# Designing a nanobody against Ambispora 12738_t:CDS:1

The target is 12738_t:CDS:1 from Ambispora, possibly just one domain of it: MSDKTYNVLYKPDTPSSVIDKHEADFKAQGAKVVRNKLYKGLMVTMPEANFTVFSAQKDPHIDTIEADGEVKTQ

The starting nanobody, numbered sequentially like the target, is: QVQLQESGGGLVQAGGSLRLSCAASGNVSSINVMGWYRQAPGKEREFVAGIADDETLYADSVKGRFTISRDNAKNTVYLQMNSLKPEDTAVYYCAAALRGRILIYWGQGTQVTVSS

The predicted pose of the binder on its target:
Amino acid sequence: MSDKTYNVLYKPDTPSSVIDKHEADFKAQGAKVVRNKLYKGLMVTMPEANFTVFSAQKDPHIDTIEADGEVKTQ
Amino acid sequence: QVQLQESGGGLVQAGGSLRLSCAASGNVSSINVMGWYRQAPGKEREFVAGIADDETLYADSVKGRFTISRDNAKNTVYLQMNSLKPEDTAVYYCAAALRGRILIYWGQGTQVTVSS
Repeated sequence: MSDKTYNVLYKPDTPSSVIDKHEADFKAQGAKVVRNKLYKGLMVTMPEANFTVFSAQKDPHIDTIEADGEVKTQ
Repeated sequence: QVQLQESGGGLVQAGGSLRLSCAASGNVSSINVMGWYRQAPGKEREFVAGIADDETLYADSVKGRFTISRDNAKNTVYLQMNSLKPEDTAVYYCAAALRGRILIYWGQGTQVTVSS
């Protein structure tokens, strides 16, 4: 089983308490989580988490979830 | 807060079909996503299917054979399993994720055994 790293970007007006809960929730599922110090975001490393990512994408506070190491031109 | 109860498991011959049900109770309004995982003996639990509103997601190994659906009036999710193979033999677990949290609740599981 190989881990994958995801970058979770929150909307700027997201309360820190929401992000705190999400961080704890990810950790409870065995993820390594790094809190971003510059933006409201989490870097989450866990085994392939299709259900978890699917669920998180429905959260109204989350702006985007992207796999780490992907390059996107906007 | 949320309880999940699976049913519909059993023994079936290869090529056959089964329909699993998972009824949610308790604080069901907090449920964001429901789905199914499975665990074969000696293996890790693996994702099978998930459903949120109209959106569905399937593991590659079951795509085209399994269909997830939801009855919101009954707070029940279903997994229709067609063209079953011995490799589908596992304990199937219902899963639910809560709105506003990245938290998974699990059912107790239901055994599916596919004989050749």

All structures and binding outcomes here are computational predictions, and none has been measured.

## The CDR2 and CDR3 loops

Trial 1 makes the binder mutation E55D in CDR2, with no predicted change to speak of. The starting design has no reliable pose on the target. Aspartate keeps the negative charge on a shorter side chain, and is modelled against target F54 with a salt bridge to target K58. These contacts bring no advantage, so the start remains the working design.

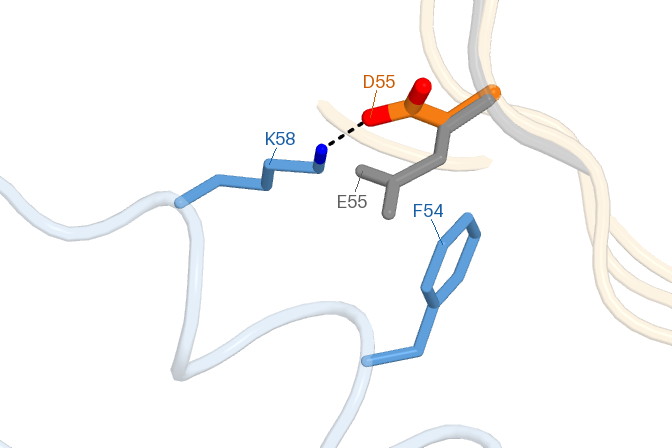
E55D beside target F54 and K58, with the old side chain in gray, the new one in orange and target residues in blue. These views use one predicted model apiece and draw its polar contacts as dashes; the text counts only contacts that most of the models share.

Trial 2 tries G100L in CDR3 and gives a predicted loss. Leucine adds bulk and restricts a backbone that glycine leaves flexible. Neither version docks convincingly, however, so no contact explains the result. G100 stays.

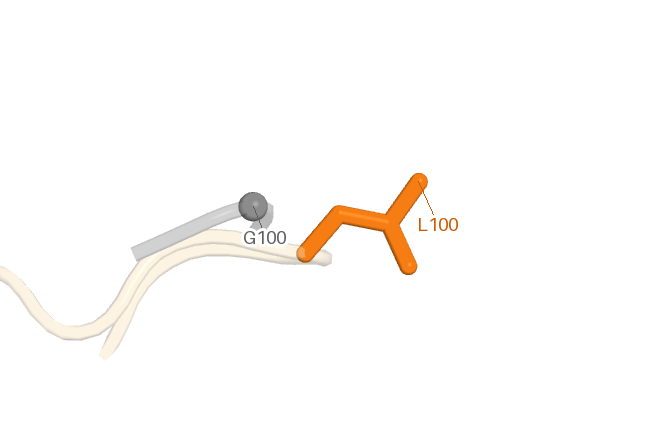
G100L, with the old binder laid onto the new pose and no target residue close enough to draw.

In trial 3, I102V in CDR3 leaves predicted binding essentially unchanged. Valine is a smaller version of the same branched, hydrophobic side chain, and the binder's placement remains uncertain. The mutation is not kept.

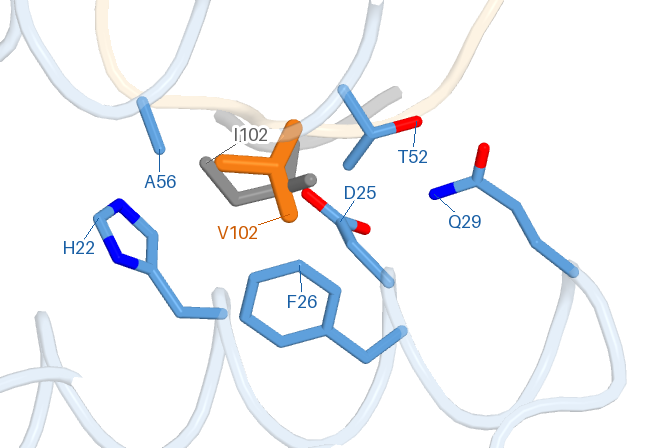
I102V with target H22, D25, F26, Q29, T52 and A56.

Trial 4 changes the same position with I102F, for a predicted gain. The binder now has a credible pose. Its F102 packs against target H22, F26, T52, S55, A56 and I62, while its backbone hydrogen-bonds to target D25 and Q29. Most of these residues belong to two helical stretches, and a broad aromatic ring plausibly fills the space between them better than isoleucine or valine. I102F enters the working design.

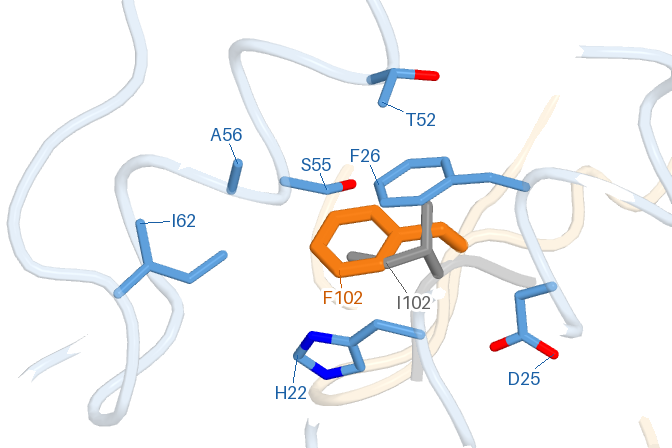
I102F among target H22, D25, F26, T52, S55, A56 and I62.

For trial 5, I104G in CDR3 brings a large predicted loss. The binder's isoleucine rests against target Q29 and F51, and with glycine there is no longer a dependable pose. Removing the side chain probably costs hydrophobic packing and may also loosen the loop. I104 is retained.

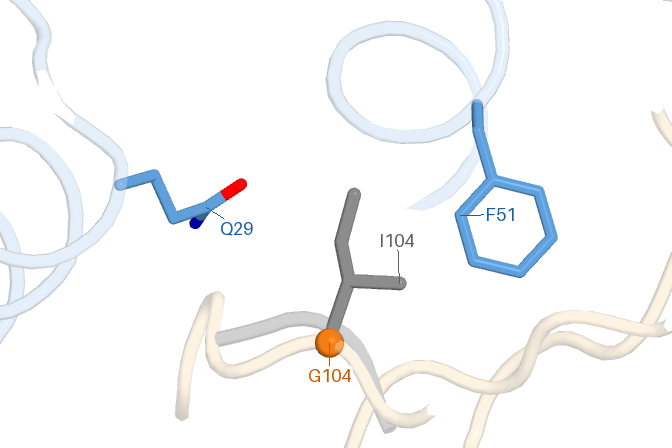
I104G next to target Q29 and F51.

Trial 6 tests F102L, and the result is a predicted loss. Leucine preserves the backbone hydrogen bonds and still touches target H22, F26, S55 and A56, but no longer reaches T52 or I62. New packing between binder E55 and target K58 does not compensate. Together with the isoleucine and valine results, this suggests that the pocket needs the ring's size and shape as well as hydrophobicity. F102 stays.

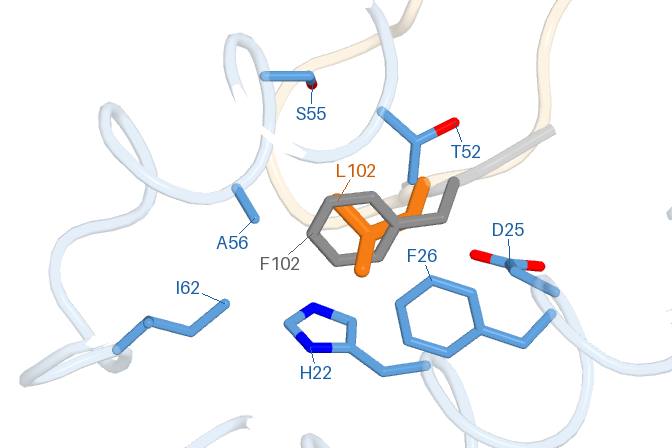
F102L among target H22, D25, F26, T52, S55, A56 and I62.

## Around target K58 and D25

Trial 7, D53Q in CDR2, produces a predicted loss. The binder's aspartate forms a salt bridge with target K58, whereas the glutamine variant cannot be placed reliably. Glutamine can hydrogen-bond but carries no charge, so the missing attraction to lysine is a likely cause. D53 is kept.

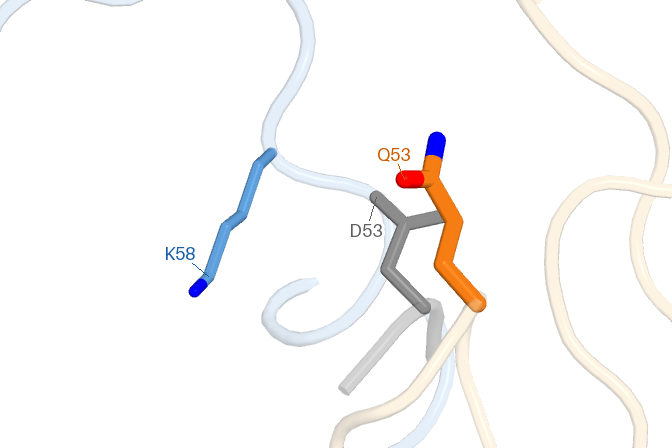
D53Q beside target K58.

A predicted loss follows A52F, the CDR2 mutation of trial 8. Alanine packs against target F54, and phenylalanine extends that contact to target K58. Meanwhile, binder N32 loses its hydrogen bond to the backbone of target S55. The ring may hold the neighboring CDR1 loop away from the target, showing how added contact in one place can carry a cost elsewhere. The mutation is dropped.

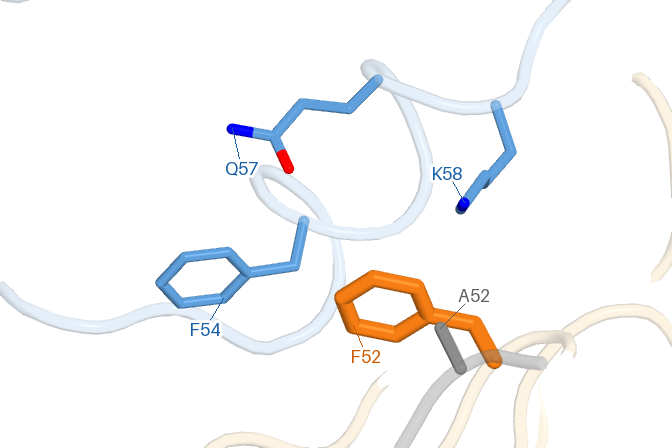
A52F with target F54, Q57 and K58.

Trial 9 introduces R101K in CDR3, with a large predicted loss. The binder's arginine lies against target K21 and D25 and forms a salt bridge with D25. With lysine, the pose becomes uncertain even though the positive charge remains. Arginine's longer reach and flat guanidinium group, which can engage a carboxylate edge-on, probably matter here. R101 stays.

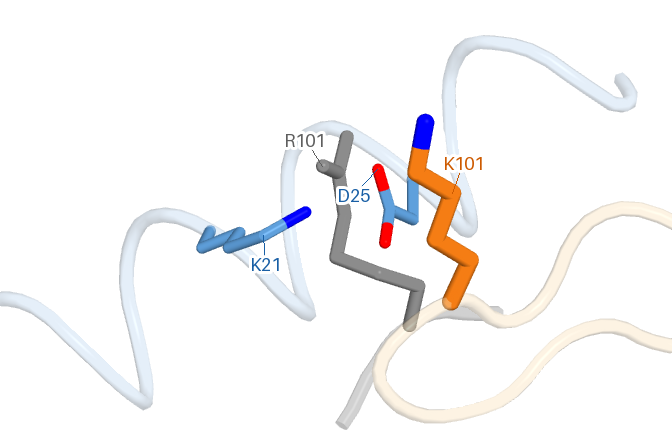
R101K beside target K21 and D25.

In trial 10, L103I in CDR3 yields a predicted gain. Both leucine and isoleucine pack against target D25, so the contacts offer no explanation. Isoleucine branches closer to the backbone and might steady the loop in an extended shape, though this is conjecture. L103I joins I102F in the working design.

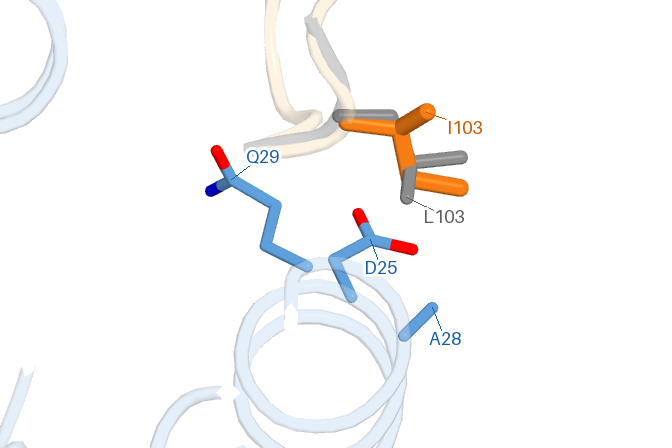
L103I with target D25, A28 and Q29.

## The target helix around F51 and the binder loops

Trial 11 combines A52G in CDR2 with A97I in CDR3, and the pair gives a predicted gain. Binder A52, by now in contact with target F54 and K58, becomes a glycine that only grazes F54. At binder position 97, isoleucine keeps alanine's contact with target F51 and also reaches S55. Elsewhere, binder N32 and V33 gain packing against target K58, while binder I104 loses its contact with F51.

Trimming one side chain and enlarging the other may let the binder sit more snugly on this helix. Neither mutation is tested alone, so the credit cannot be divided. Both are carried forward.

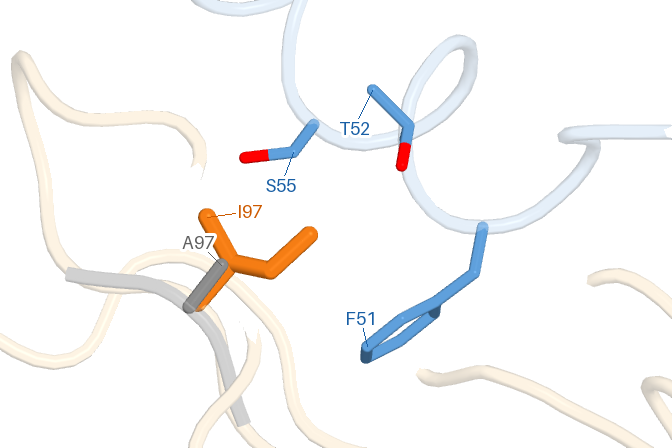
A97I with target F51, T52 and S55.

Trial 12 makes G100S in CDR3 and meets a large predicted loss. The backbone of the binder's glycine hydrogen-bonds to target H22. Serine makes no consistent contact with the target, and the pose moves. Since leucine also fares poorly here, the loop may need a backbone conformation that glycine adopts most easily. G100 is retained.

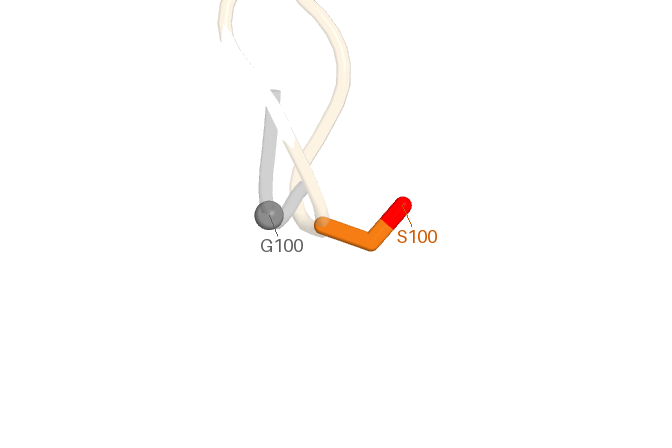
G100S, with the old binder laid onto the new pose and no target residue near enough to show.

With V33Q in CDR1, trial 13 shows a large predicted loss. The binder's valine nestles against target F51, F54, S55 and K58, and no convincing pose survives the substitution. Glutamine is longer and ends in a polar amide, which is probably hard to accommodate against these aromatic rings. V33 stays.

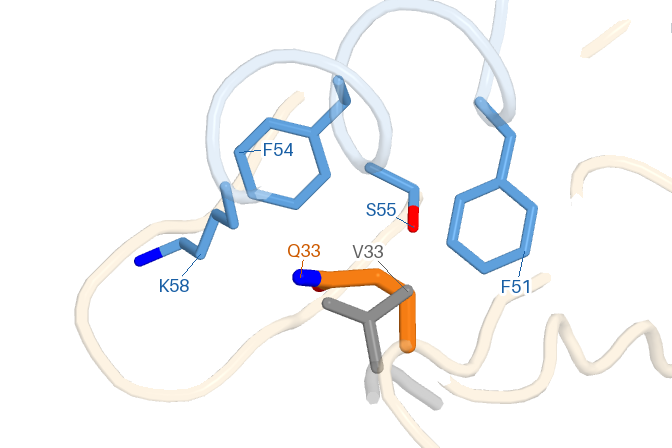
V33Q among target F51, F54, S55 and K58.

## The binder face opposite target F51, F54 and S55

Trial 14 places G50R in CDR2, resulting in a large predicted loss. Glycine only brushes target F51 and F54. Arginine hydrogen-bonds to target S55 and the backbone of T52, and packs against A56, but in a shifted pose. Binder I97 picks up target V53 and F54, and the backbone of binder R101 bonds to target Q57.

The price is that binder N32 loses its hydrogen bonds to target S55 and its packing against K58. The new contacts appear to belong to a poorer arrangement overall, and G50 is kept.

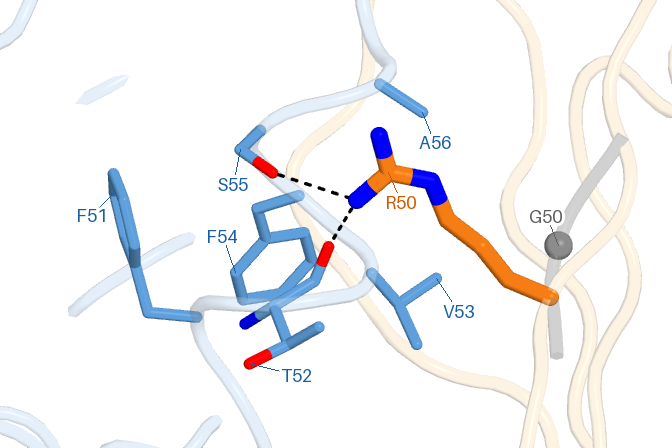
G50R with target F51, T52, V53, F54, S55 and A56.

In trial 15, A95Q at the base of CDR3 causes a large predicted loss. The binder's alanine packs against target F51, while the glutamine variant has no trustworthy pose. A long polar side chain probably intrudes on the space that the target's ring occupies. A95 remains.

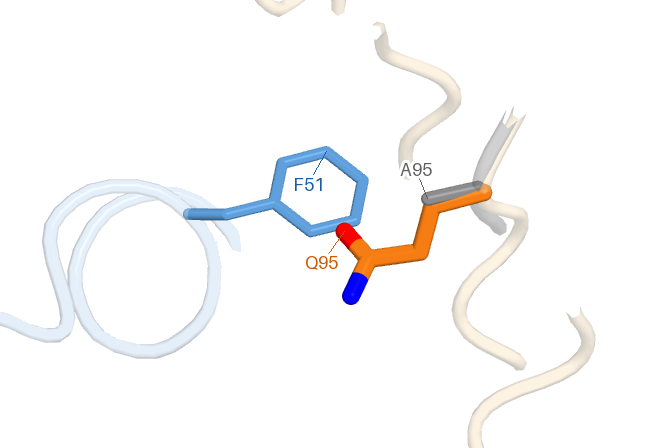
A95Q near target F51, with the variant laid onto the earlier design's pose.

Trial 16 examines N32S in CDR1, and the predicted loss is large. The binder's asparagine hydrogen-bonds to both the side chain and the backbone of target S55, and packs against K58. Serine keeps only the side-chain bond. It seems too short to replace the amide, so being polar is not enough at this position. N32 stays.

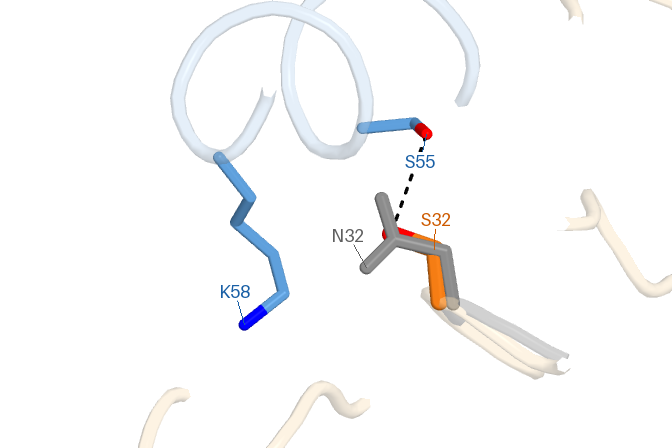
N32S beside target S55 and K58.

G50Y in CDR2, trial 17, comes out as a predicted loss. Where glycine lightly touches target F51 and F54, tyrosine packs against V53 and A56 in a displaced pose. Binder V33 gains contact with target A56, and framework residue Y37 packs against target A49 and hydrogen-bonds to its backbone. As with arginine, binder N32 loses its hold on target S55 and K58. The mutation is not adopted.

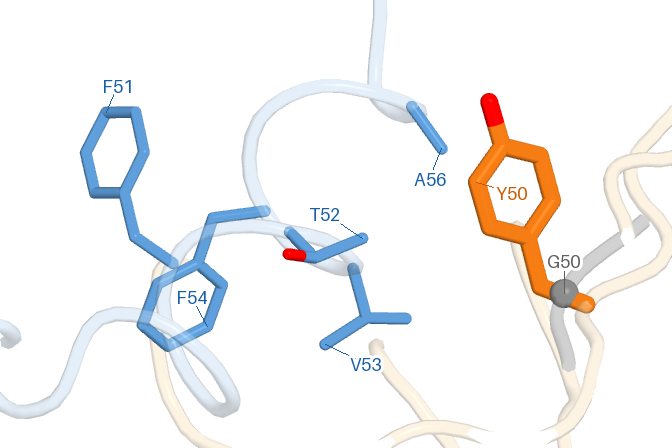
G50Y with target F51, T52, V53, F54 and A56.

Trial 18 tries G50S in CDR2 and gives a large predicted loss. The pose shifts again, leaving serine in faint contact with target V53 and A56 instead of F51 and F54. Binder N32 and V33 now pack against target Q57, and N32 bonds to its backbone while giving up S55 and K58. G50 stays.

Serine, tyrosine and arginine differ widely, yet all displace the binder, and the predicted loss does not track their size. Glycine's value is probably the room it leaves for the target helix.

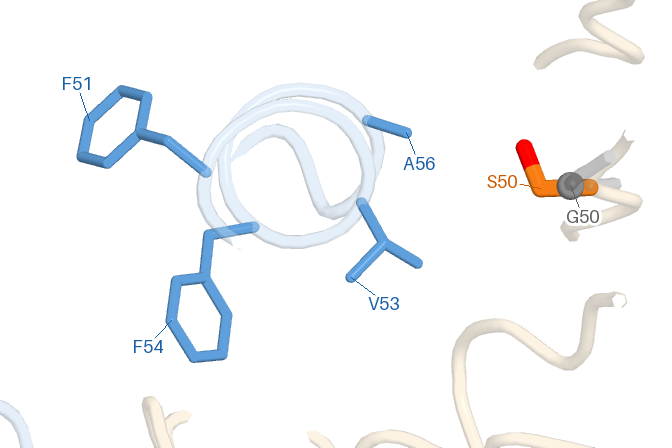
G50S with target F51, V53, F54 and A56.

## What the target asks of a binder

The best design is the working design from trial 11, carrying A52G, A97I, I102F and L103I. It has a confidently modelled interface and shows a large predicted gain over the start.

Its sequence is: QVQLQESGGGLVQAGGSLRLSCAASGNVSSINVMGWYRQAPGKEREFVAGIGDDETLYADSVKGRFTISRDNAKNTVYLQMNSLKPEDTAVYYCAAILRGRFIIYWGQGTQVTVSS

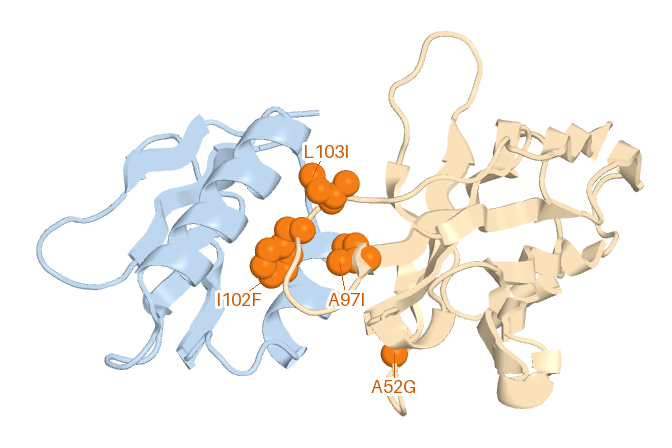
The final complex, with the target in pale blue, the binder in pale orange and side chains that differ from the start as orange spheres.

In CDR3, the predictions favor an aromatic ring at binder position 102, set between target H22 and F26 on one side and T52, S55, A56 and I62 on the other. Around it, they favor glycine at 100 for the backbone bond to target H22, arginine at 101 to pair with target D25, and isoleucine at 103. I104 matters when tested, although it is not among the final design's main contacts.

Target F51 and F54 call for a close-fitting hydrophobic surface. Binder V33, A95 and I97 supply it, with G50 leaving room, and the benefit of I97 is seen only together with G52. Binder Y37, F47 and L57 also pack here, but are untested.

At the polar edge, the predictions favor binder N32 for hydrogen bonding to target S55, and an acidic residue at binder position 53 for target K58. Binder E55 also forms a salt bridge with K58 in the final model.

The predictions argue against smaller aliphatic residues at binder position 102, lysine at 101, glycine at 104, serine at 32, loss of charge at 53, a bulky ring at 52, and long polar side chains at 33 or 95. They also disfavor every replacement tried for G50 and G100, where the absence of a side chain appears to be part of the fit.